# Changes to a nanobody against a DUF302 domain-containing protein

The target was a DUF302 domain-containing protein from Actinomycetes.

Target sequence: MNLRTRHLQVFGVIDHAAAARTAGLTMLFETVIVFGNPAVGTALMLADPRIGYDLPMRMLVRALPTGGSEIVYRDPMTLASEYDLADVVPVLEKLSSLLLDIADGIR

Starting nanobody, numbered sequentially rather than by an antibody scheme: QVQLQESGGGLVQPGGSLRLSCAASGFNLSDYNMRWYRQAPGEEREFVAFIDPSGSLINYADSVKGRFTISRDNGKNTLYLQMNSLKPEDTAVYFCVAQTEFGGHSWGQGTQVTVSS

Co-folded model of the target and the binder:
């Protein structure tokens, strides 16, 4: 997954399997990537500052017991029902399209 | 198995109309955000229209506003796209997408729309 070629900044990576190992436990690969575009995030927070609780965007990549992997993320358009974002719905849709493209590219 | 199948595409003259359908099987459409995308040869996929599960939130790409209407009939487990005042630049393969709030998604097979005189 190449977030930087899509003008996205990676803010953090949470490797749950590695964290489990430090606790003496074992689990399948499960990693959260925290990312965003500061200009886009700012536009959303100017519309409703409380959305900062749900930003930046996150994707979960995890191994399946059957082999292969799965990507989990929340559709940004869902946030339009939780925050006052009417004026920035097109921004949310651009984010949704970007996440779909990234998810397809990993597969 | 979750599946989406589009139909209703075809060849139409500029100014004409088409209605696309997207029938879902293996799952209940009523729980999903639904979208139409399109892709012309050599182009990236382009967002066309969005409708949420209740039908209360709808969004269109600027290029199709006023000409296209997205709708859903949850009782028939089907998504629709009514396309009016078609232009040659609307020529593309059209895809429907079902997406959960947790990013799971399923794509349809695509249906070709060709607008040409």
């Amino acid at each position: 997954m190449n977030l930087r070629t899509r003008h996205l900044q990676v803010f953090g990576v949470i490797d749950h399997a590695a964290a489990a190992r430090t606790a003496g436990l074992t689990m399948l690969f499960e990693t959260v990537i925290v990312f965003g575009n500061p200009a886009v995030g700012t536009a959303l927070m100017l519309a409703d500052p409380r959305i900062g609780y749900d930003l930046p965007m996150r994707m979960l990549v995890r191994a399946l017991p059957t082999g292969g992997s799965e990507i989990v993320y929340r559709d940004p358009m869902t946030l339009a029902s939780e925050y006052d974002l009417a004026d920035v719905v097109p921004v949310l849709e651009k984010l949704s399209s970007l996440l779909l493209d990234i998810a397809d590219g990993i597969r | 198995q979750v599946q989406l199948q589009e139909s209703g595409g075809g060849l139409v003259q500029p100014g004409g109309s088409l209605r696309l359908s997207c029938a879902a099987s293996g799952f209940n459409l009523s729980d999903y955000n639904m979208r139409w995308y399109r892709q012309a040869p050599g182009e990236e996929r382009e967002f066309v229209a969005f409708i949420d599960p209740s039908g209360s939130l709808i969004n269109y790409a600027d290029s199709v506003k006023g000409r296209f209407t997205i709708s859903r009939d949850n009782g028939k487990n089907t998504l629709y796209l009514q396309m009016n005042s078609l232009k040659p630049e609307d020529t593309a393969v059209y895809f429907c997408v079902a997406q959960t709030e947790f990013g799971g998604h399923s794509w349809g097979q695509g249906t070709q729309v060709t607008v040409s005189s």

All structures and binding outcomes described here were computed predictions, not measurements.

## 1. F102V

With F102V, predicted binding improved over the starting design. In the binder's CDR3, F102 had only grazed target V72, Y73 and R74, whereas valine packed against R74. Binder H105 also gained a hydrogen bond to target Y73. The smaller side chain may have let CDR3 settle against this target loop. The variant became the parent, the best design so far and the base for further changes.

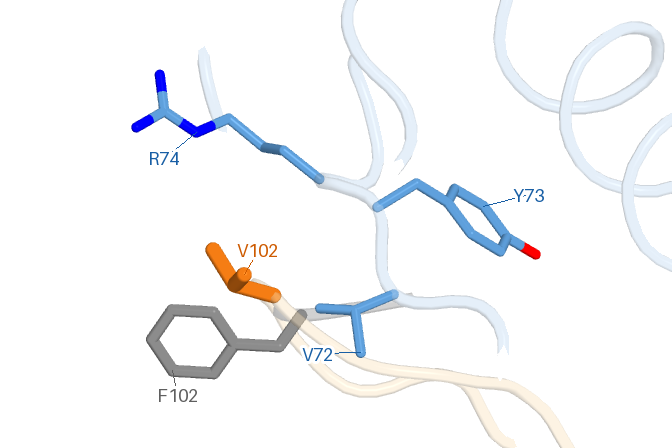
F102V beside target V72, Y73 and R74, with the old side chain gray, the new one orange and target residues blue. These views use one predicted model apiece and draw its polar contacts as dashes; a bond that most other predictions lack is treated as absent in the text.

## 2. R35L+V102A

When R35L+V102A went into the parent, predicted affinity fell sharply. In CDR1, R35 had formed salt bridges with target D75 and E93 and a hydrogen bond to S96, none of which leucine can make. Alanine also trimmed the side chain that had rested on target R74. The variant could not be placed reliably on the target, and this pair alone could not show which change mattered.

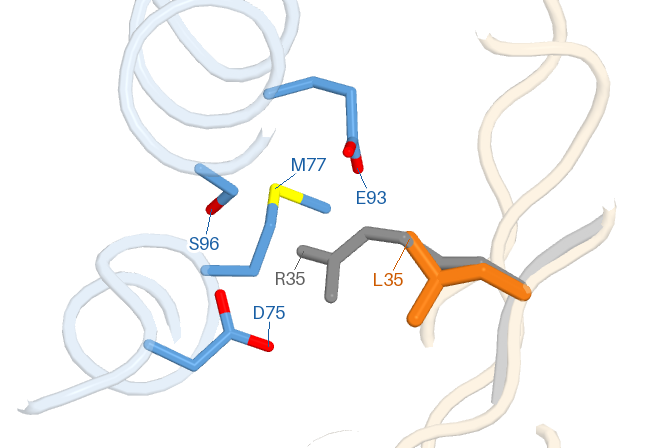
R35L laid onto the parent's pose, with target D75, M77, E93 and S96.

## 3. L57Y+G103N

For L57Y+G103N, the predicted effect on binding was strongly unfavorable. In CDR2, tyrosine packed against target V89, where leucine had lain against M77. In CDR3, the backbone hydrogen bond from position 103 moved from target Y73 to I71, and binder E101 lost its hold on target D75 and T78. This suggested that CDR3 had slipped out of register, though either change could have contributed.

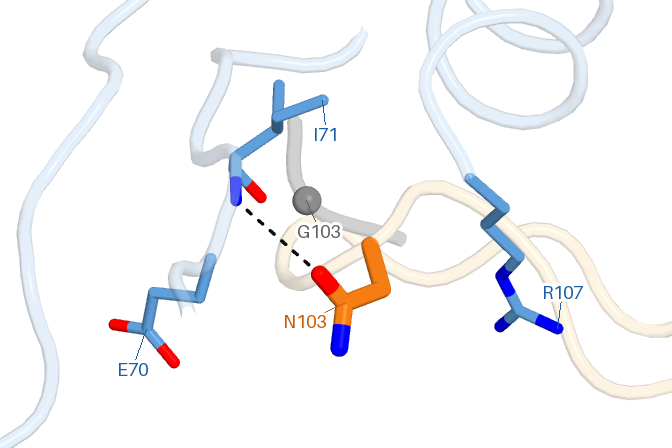
G103N with the parent laid onto the new pose, near target E70, I71 and R107.

## 4. R35I+G103F

Introducing R35I+G103F greatly lowered predicted affinity, and no trustworthy arrangement of the complex emerged. Isoleucine offered no charge to pair with target D75 and E93, while phenylalanine added a bulky ring where the binder's backbone had bonded to that of target Y73. Either could plausibly have disrupted the interface.

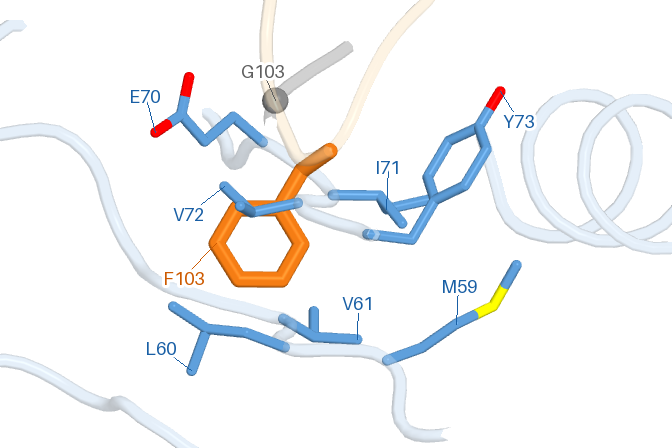
G103F laid onto the parent's pose, with target M59 to V61 and E70 to Y73.

## 5. R35L

With R35L alone, predicted binding deteriorated severely against the parent, and the binder had no dependable placement. This single change was therefore enough to produce the kind of loss seen with R35L+V102A. The likely reason was that the neighboring carboxylates of target D75 and E93 needed a positive partner, since covering acids with a hydrocarbon strips away their water without replacing its interactions.

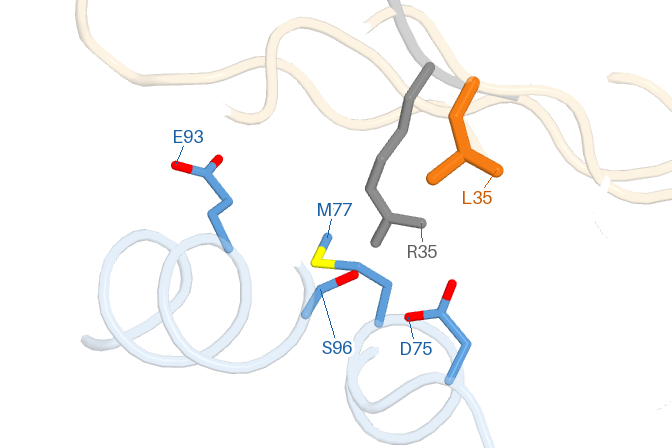
R35L among target D75, M77, E93 and S96.

## 6. Q99R+V102T

When Q99R+V102T was put into CDR3, modelled affinity fell. Arginine still lay against target Y73 and D75 but lacked the glutamine's hydrogen bond to Y73, and it formed no salt bridge despite the acid nearby. Threonine, similar to valine in shape but more polar, gave up the packing on target R74 and only brushed V72 and Y73. Both positions lost something, so neither could be singled out.

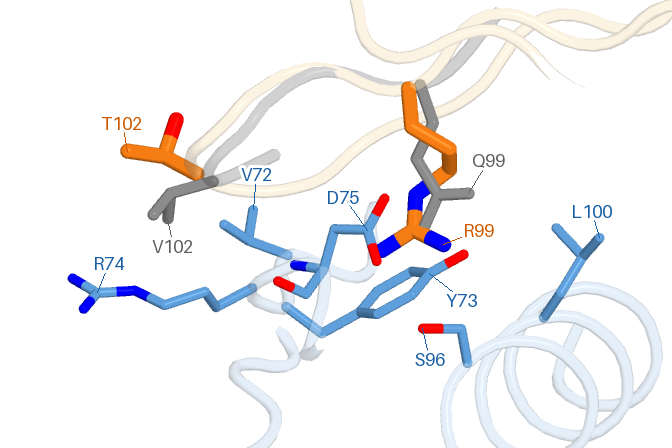
Q99R+V102T with target V72 to D75, S96 and L100.

## 7. E101L+G103A

The computed verdict on E101L+G103A was unfavorable. Leucine removed a negative charge that had sat close to target E82, but the backbone hydrogen bonds from binder 101 to target D75 and from binder 103 to target Y73 disappeared. Packing on target T78 and R74 went too, as did the bond from binder H105 to target D104. CDR3 appeared to have loosened, outweighing any relief of repulsion.

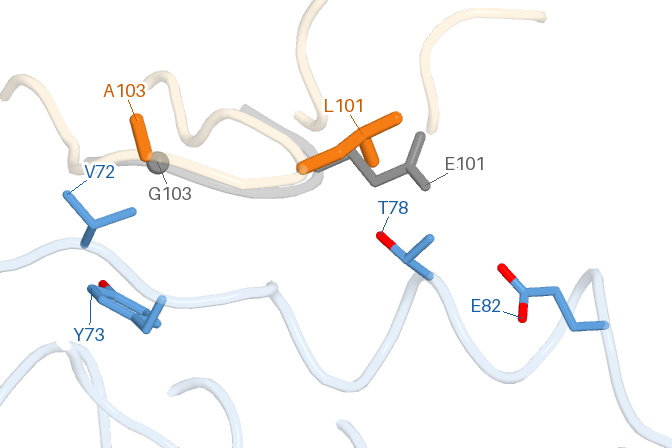
E101L+G103A near target V72, Y73, T78 and E82.

## 8. L57F+H105L

Introducing L57F+H105L lowered predicted affinity. The phenylalanine in CDR2 reached beyond target M77 to A80 and V89, and binder E101 gained a salt bridge to target R74. However, leucine in CDR3 kept only the histidine's packing on target L100, without its hydrogen bonds to Y73 and D104. Binder W107 also lost its bond to target D104, and binder V102 came off target R74. These losses probably outweighed the wider hydrophobic contact.

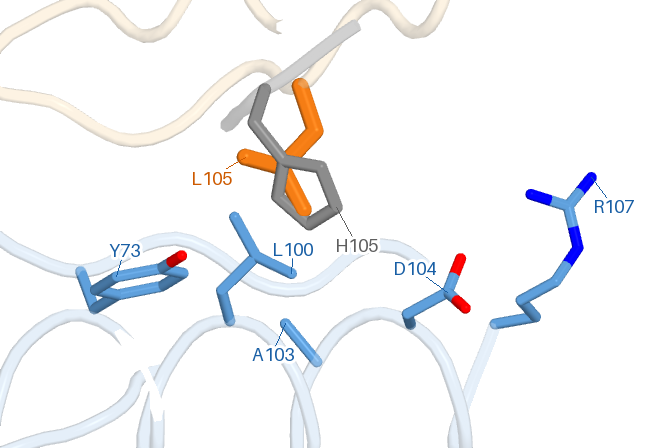
H105L with target Y73, L100, A103, D104 and R107.

## 9. G103P+G104A

With G103P+G104A, modelled binding was weaker than the parent's. Proline has no backbone amide hydrogen and restricts how the chain can turn, which may explain why the backbone bond from position 103 to target Y73 vanished. The new alanine did pack against Y73, but earlier in CDR3, E101 and V102 let go of target D75, T78 and R74.

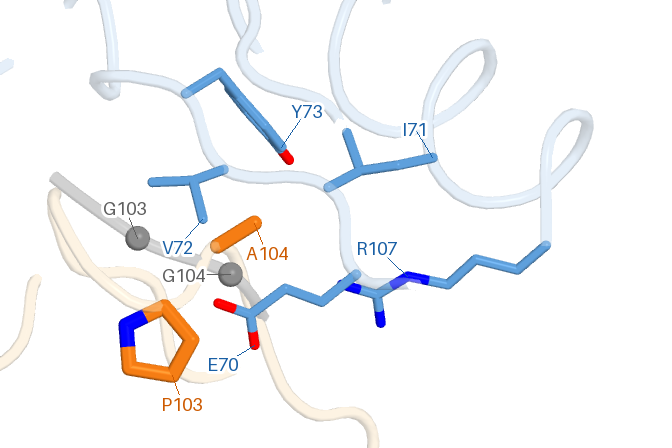
G103P+G104A alongside target E70 to Y73 and R107.

## 10. L57M+E101N

When L57M+E101N went in, predicted affinity held about level, and the parent was kept. Methionine preserved the CDR2 contact with target M77 and extended it to A80. Asparagine retained the backbone bond to target D75, added a hydrogen bond to T78 and removed the like charge near E82. These contacts looked helpful, and they did not explain the lack of a gain.

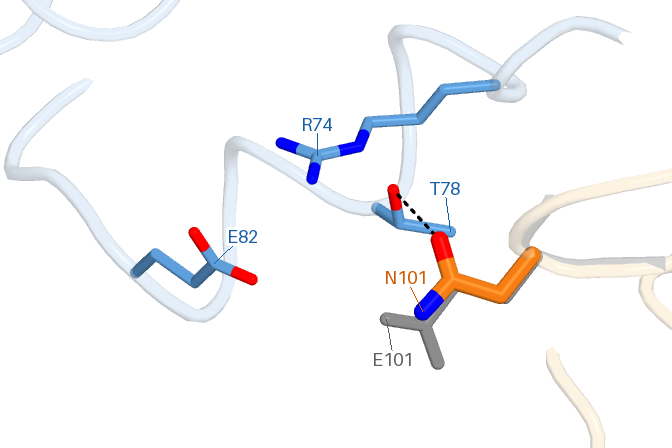
E101N near target R74, T78 and E82.

## 11. E101A+G104P

For E101A+G104P, the predicted effect on binding was favorable, and the variant became the parent. Alanine shed the charge near target E82 while keeping the backbone bond to D75 and the packing on T78. Proline only skimmed the target strand from E70 to V72, and the hydrogen bond from binder Q99 shifted to the backbone of target Y73. Since removing the charge had brought no gain in earlier pairs, stiffening of CDR3 by proline may have contributed, but neither change was tested alone.

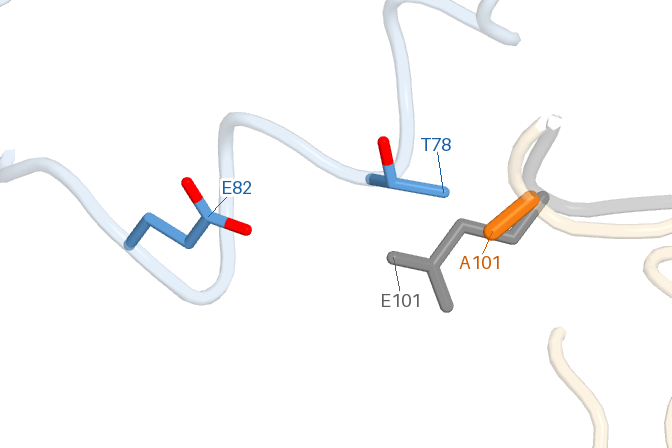
E101A beside target T78 and E82.

## 12. Q99H+V102L

Introducing Q99H+V102L left predicted affinity about where it was. Histidine reproduced the glutamine's role, bonding to the backbone of target Y73 and lying against Y73 and D75. Leucine spread over target V72 and Y73 as well as R74. The pair seemed to be tolerated as a conservative swap within CDR3, and it was not carried forward.

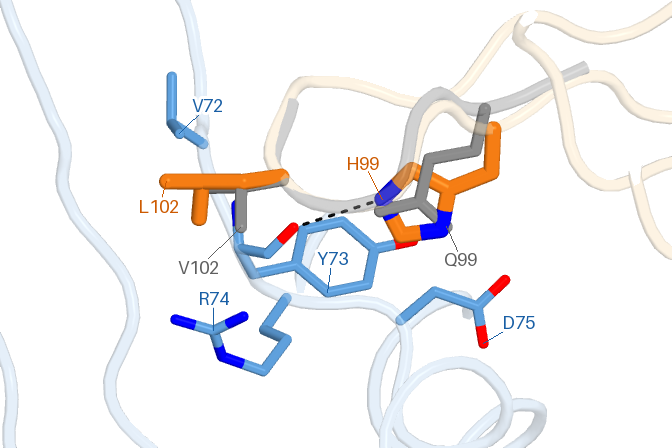
Q99H+V102L with target V72, Y73, R74 and D75.

## 13. R35L

With R35L in the updated parent, predicted binding again deteriorated drastically, leaving no credible model of the complex. Leucine could replace neither the salt bridges to target D75 and E93 nor the hydrogen bond to S96. The revised CDR3 evidently had not freed the binder from its dependence on this CDR1 arginine.

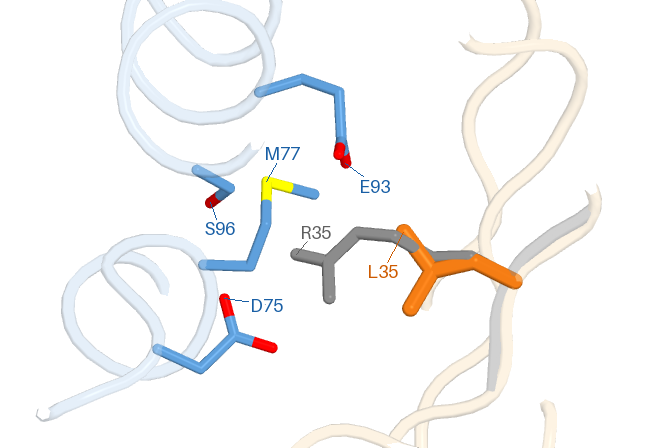
R35L laid onto the parent's pose, near target D75, M77, E93 and S96.

## 14. N33K+G103F

When N33K+G103F was put in, computed affinity dropped steeply. In CDR1, lysine lay along target D75, M77 and T78 and bonded to T78, but it lost the asparagine's hydrogen bond to D75 without forming a salt bridge. Phenylalanine packed against target V72, while the backbone bond to Y73 was lost. Binder Q99 and H105 lost their bonds to Y73 as well. The breakup around that tyrosine was a plausible cause, although the lysine may have shared in it.

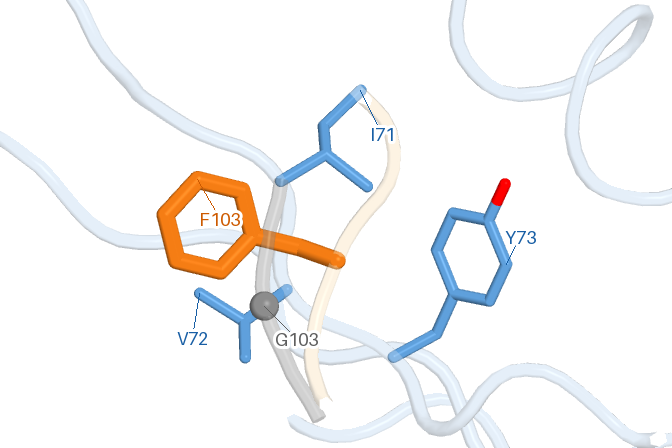
G103F beside target I71, V72 and Y73.

## 15. N33Y+R35T

The predicted verdict on N33Y+R35T was heavily unfavorable, with a complex too uncertain for its contacts to be read. In the parent, both CDR1 residues had engaged target D75. Threonine is uncharged and probably too short to span target D75 and E93, so the result fitted the other replacements of R35 and said little about the tyrosine.

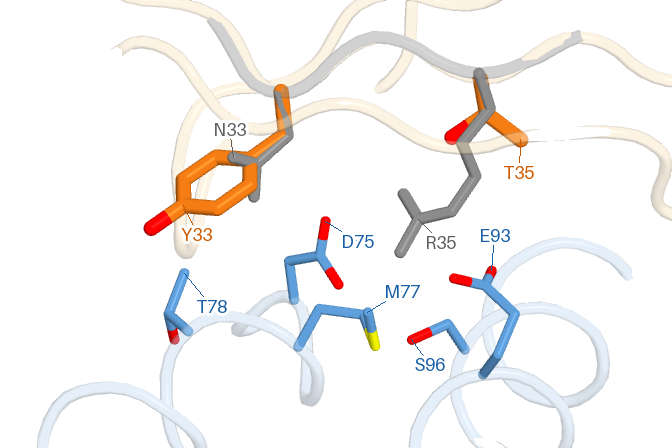
N33Y+R35T laid onto the parent's pose, with target D75, M77, T78, E93 and S96.

## 16. Q99H+T100P

Introducing Q99H+T100P raised predicted affinity, and this variant became the parent. Histidine kept the bond to the backbone of target Y73 and added one to D75, against which binder N33 now also packed. Proline, like the threonine before it, scarcely met D75. Because Q99H had made no such extra bond when paired with V102L, proline may have shaped CDR3 so that the histidine could reach both partners. The gain could only be assigned to the pair.

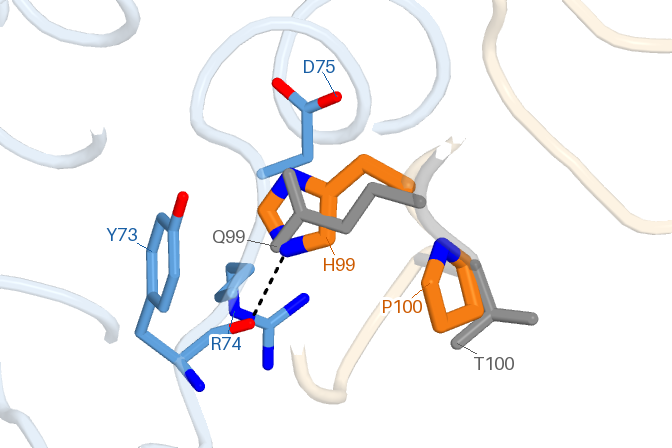
Q99H+T100P near target Y73, R74 and D75.

## 17. R35H+G103W

With R35H+G103W, predicted binding was far poorer than the parent's, and the binder shifted on the target. Histidine, shorter than arginine and mostly neutral, hydrogen-bonded to target D75 but made no salt bridges. Tryptophan packed against target R107, and its backbone paired with I71 instead of Y73, as asparagine's had. Binder Y37 and F47 found new contacts, but Y37 lost its bond to target S97, and binder L57 and N59 left target M77 and V89. Both changes may have driven the shift.

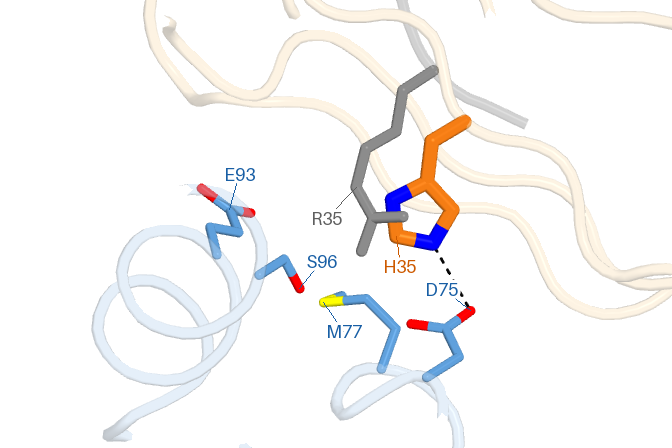
R35H among target D75, M77, E93 and S96.

## 18. F50Y+L57D

When F50Y+L57D went into CDR2, predicted affinity stayed about the same, and the parent was retained. Tyrosine kept an aromatic ring on target M77, which the aspartate hardly reached. Binder N33 lost a hydrogen bond to target T78, and binder R35 and N59 lost packing on target E93 and V89, respectively. The contacts did not explain why this cost so little, though the ring at position 50 may have covered M77 well enough.

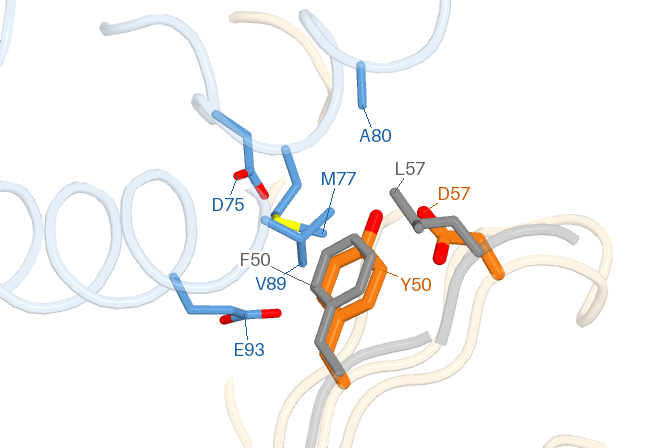
F50Y+L57D with target D75, M77, A80, V89 and E93.

## The final design and what the target favored

The best design was variant 16, which carried Q99H+T100P+E101A+F102V+G104P, all in CDR3. It was predicted to bind far better than the starting nanobody, and its interface was modelled with confidence.

Final sequence: QVQLQESGGGLVQPGGSLRLSCAASGFNLSDYNMRWYRQAPGEEREFVAFIDPSGSLINYADSVKGRFTISRDNGKNTLYLQMNSLKPEDTAVYFCVAHPAVGPHSWGQGTQVTVSS

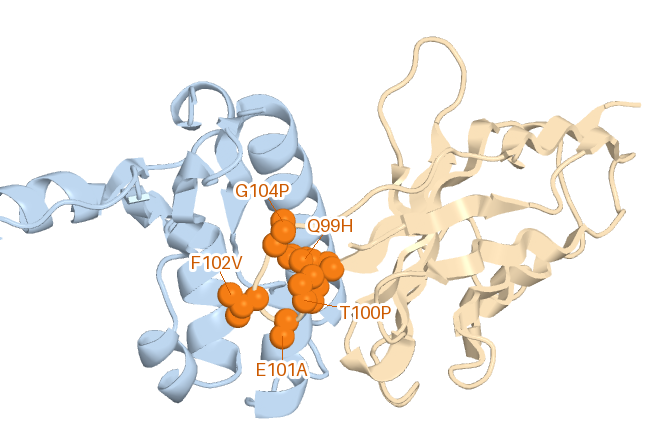
The final complex, with the target pale blue, the binder pale orange and the side chains that differ from the start as orange spheres.

Above all, the predictions favored arginine at binder position 35, long and charged enough to link target D75, E93 and S96, with the small polar N33 beside it bonding to target D75 and T78. Every variant lacking R35 fared far worse, including those where it was the only change.

They also favored a CDR3 lying backbone to backbone with the target loop, binder 101 against D75 and binder 103 against Y73. Every variant that replaced G103 lost that Y73 bond or a reliable pose, so glycine was the safest choice, although it was never changed alone. The preferred loop had a small uncharged residue at 101, an aliphatic one at 102 against target R74, hydrogen-bonding histidines at 99 and 105, and prolines at 100 and 104, where the binder made little contact.

On the target's helices, the favored design kept an aromatic ring at binder 50 against M77, while position 57 seemed more forgiving. The framework aromatics Y37 and W107 covered target L100, F47 lay against target E93, and R45 paired with target D101 and D104, though none of these was varied. The predictions argued against trading salt bridges or hydrogen bonds for hydrophobic bulk, and against any change that pulled CDR3 out of register with target Y73 and D75.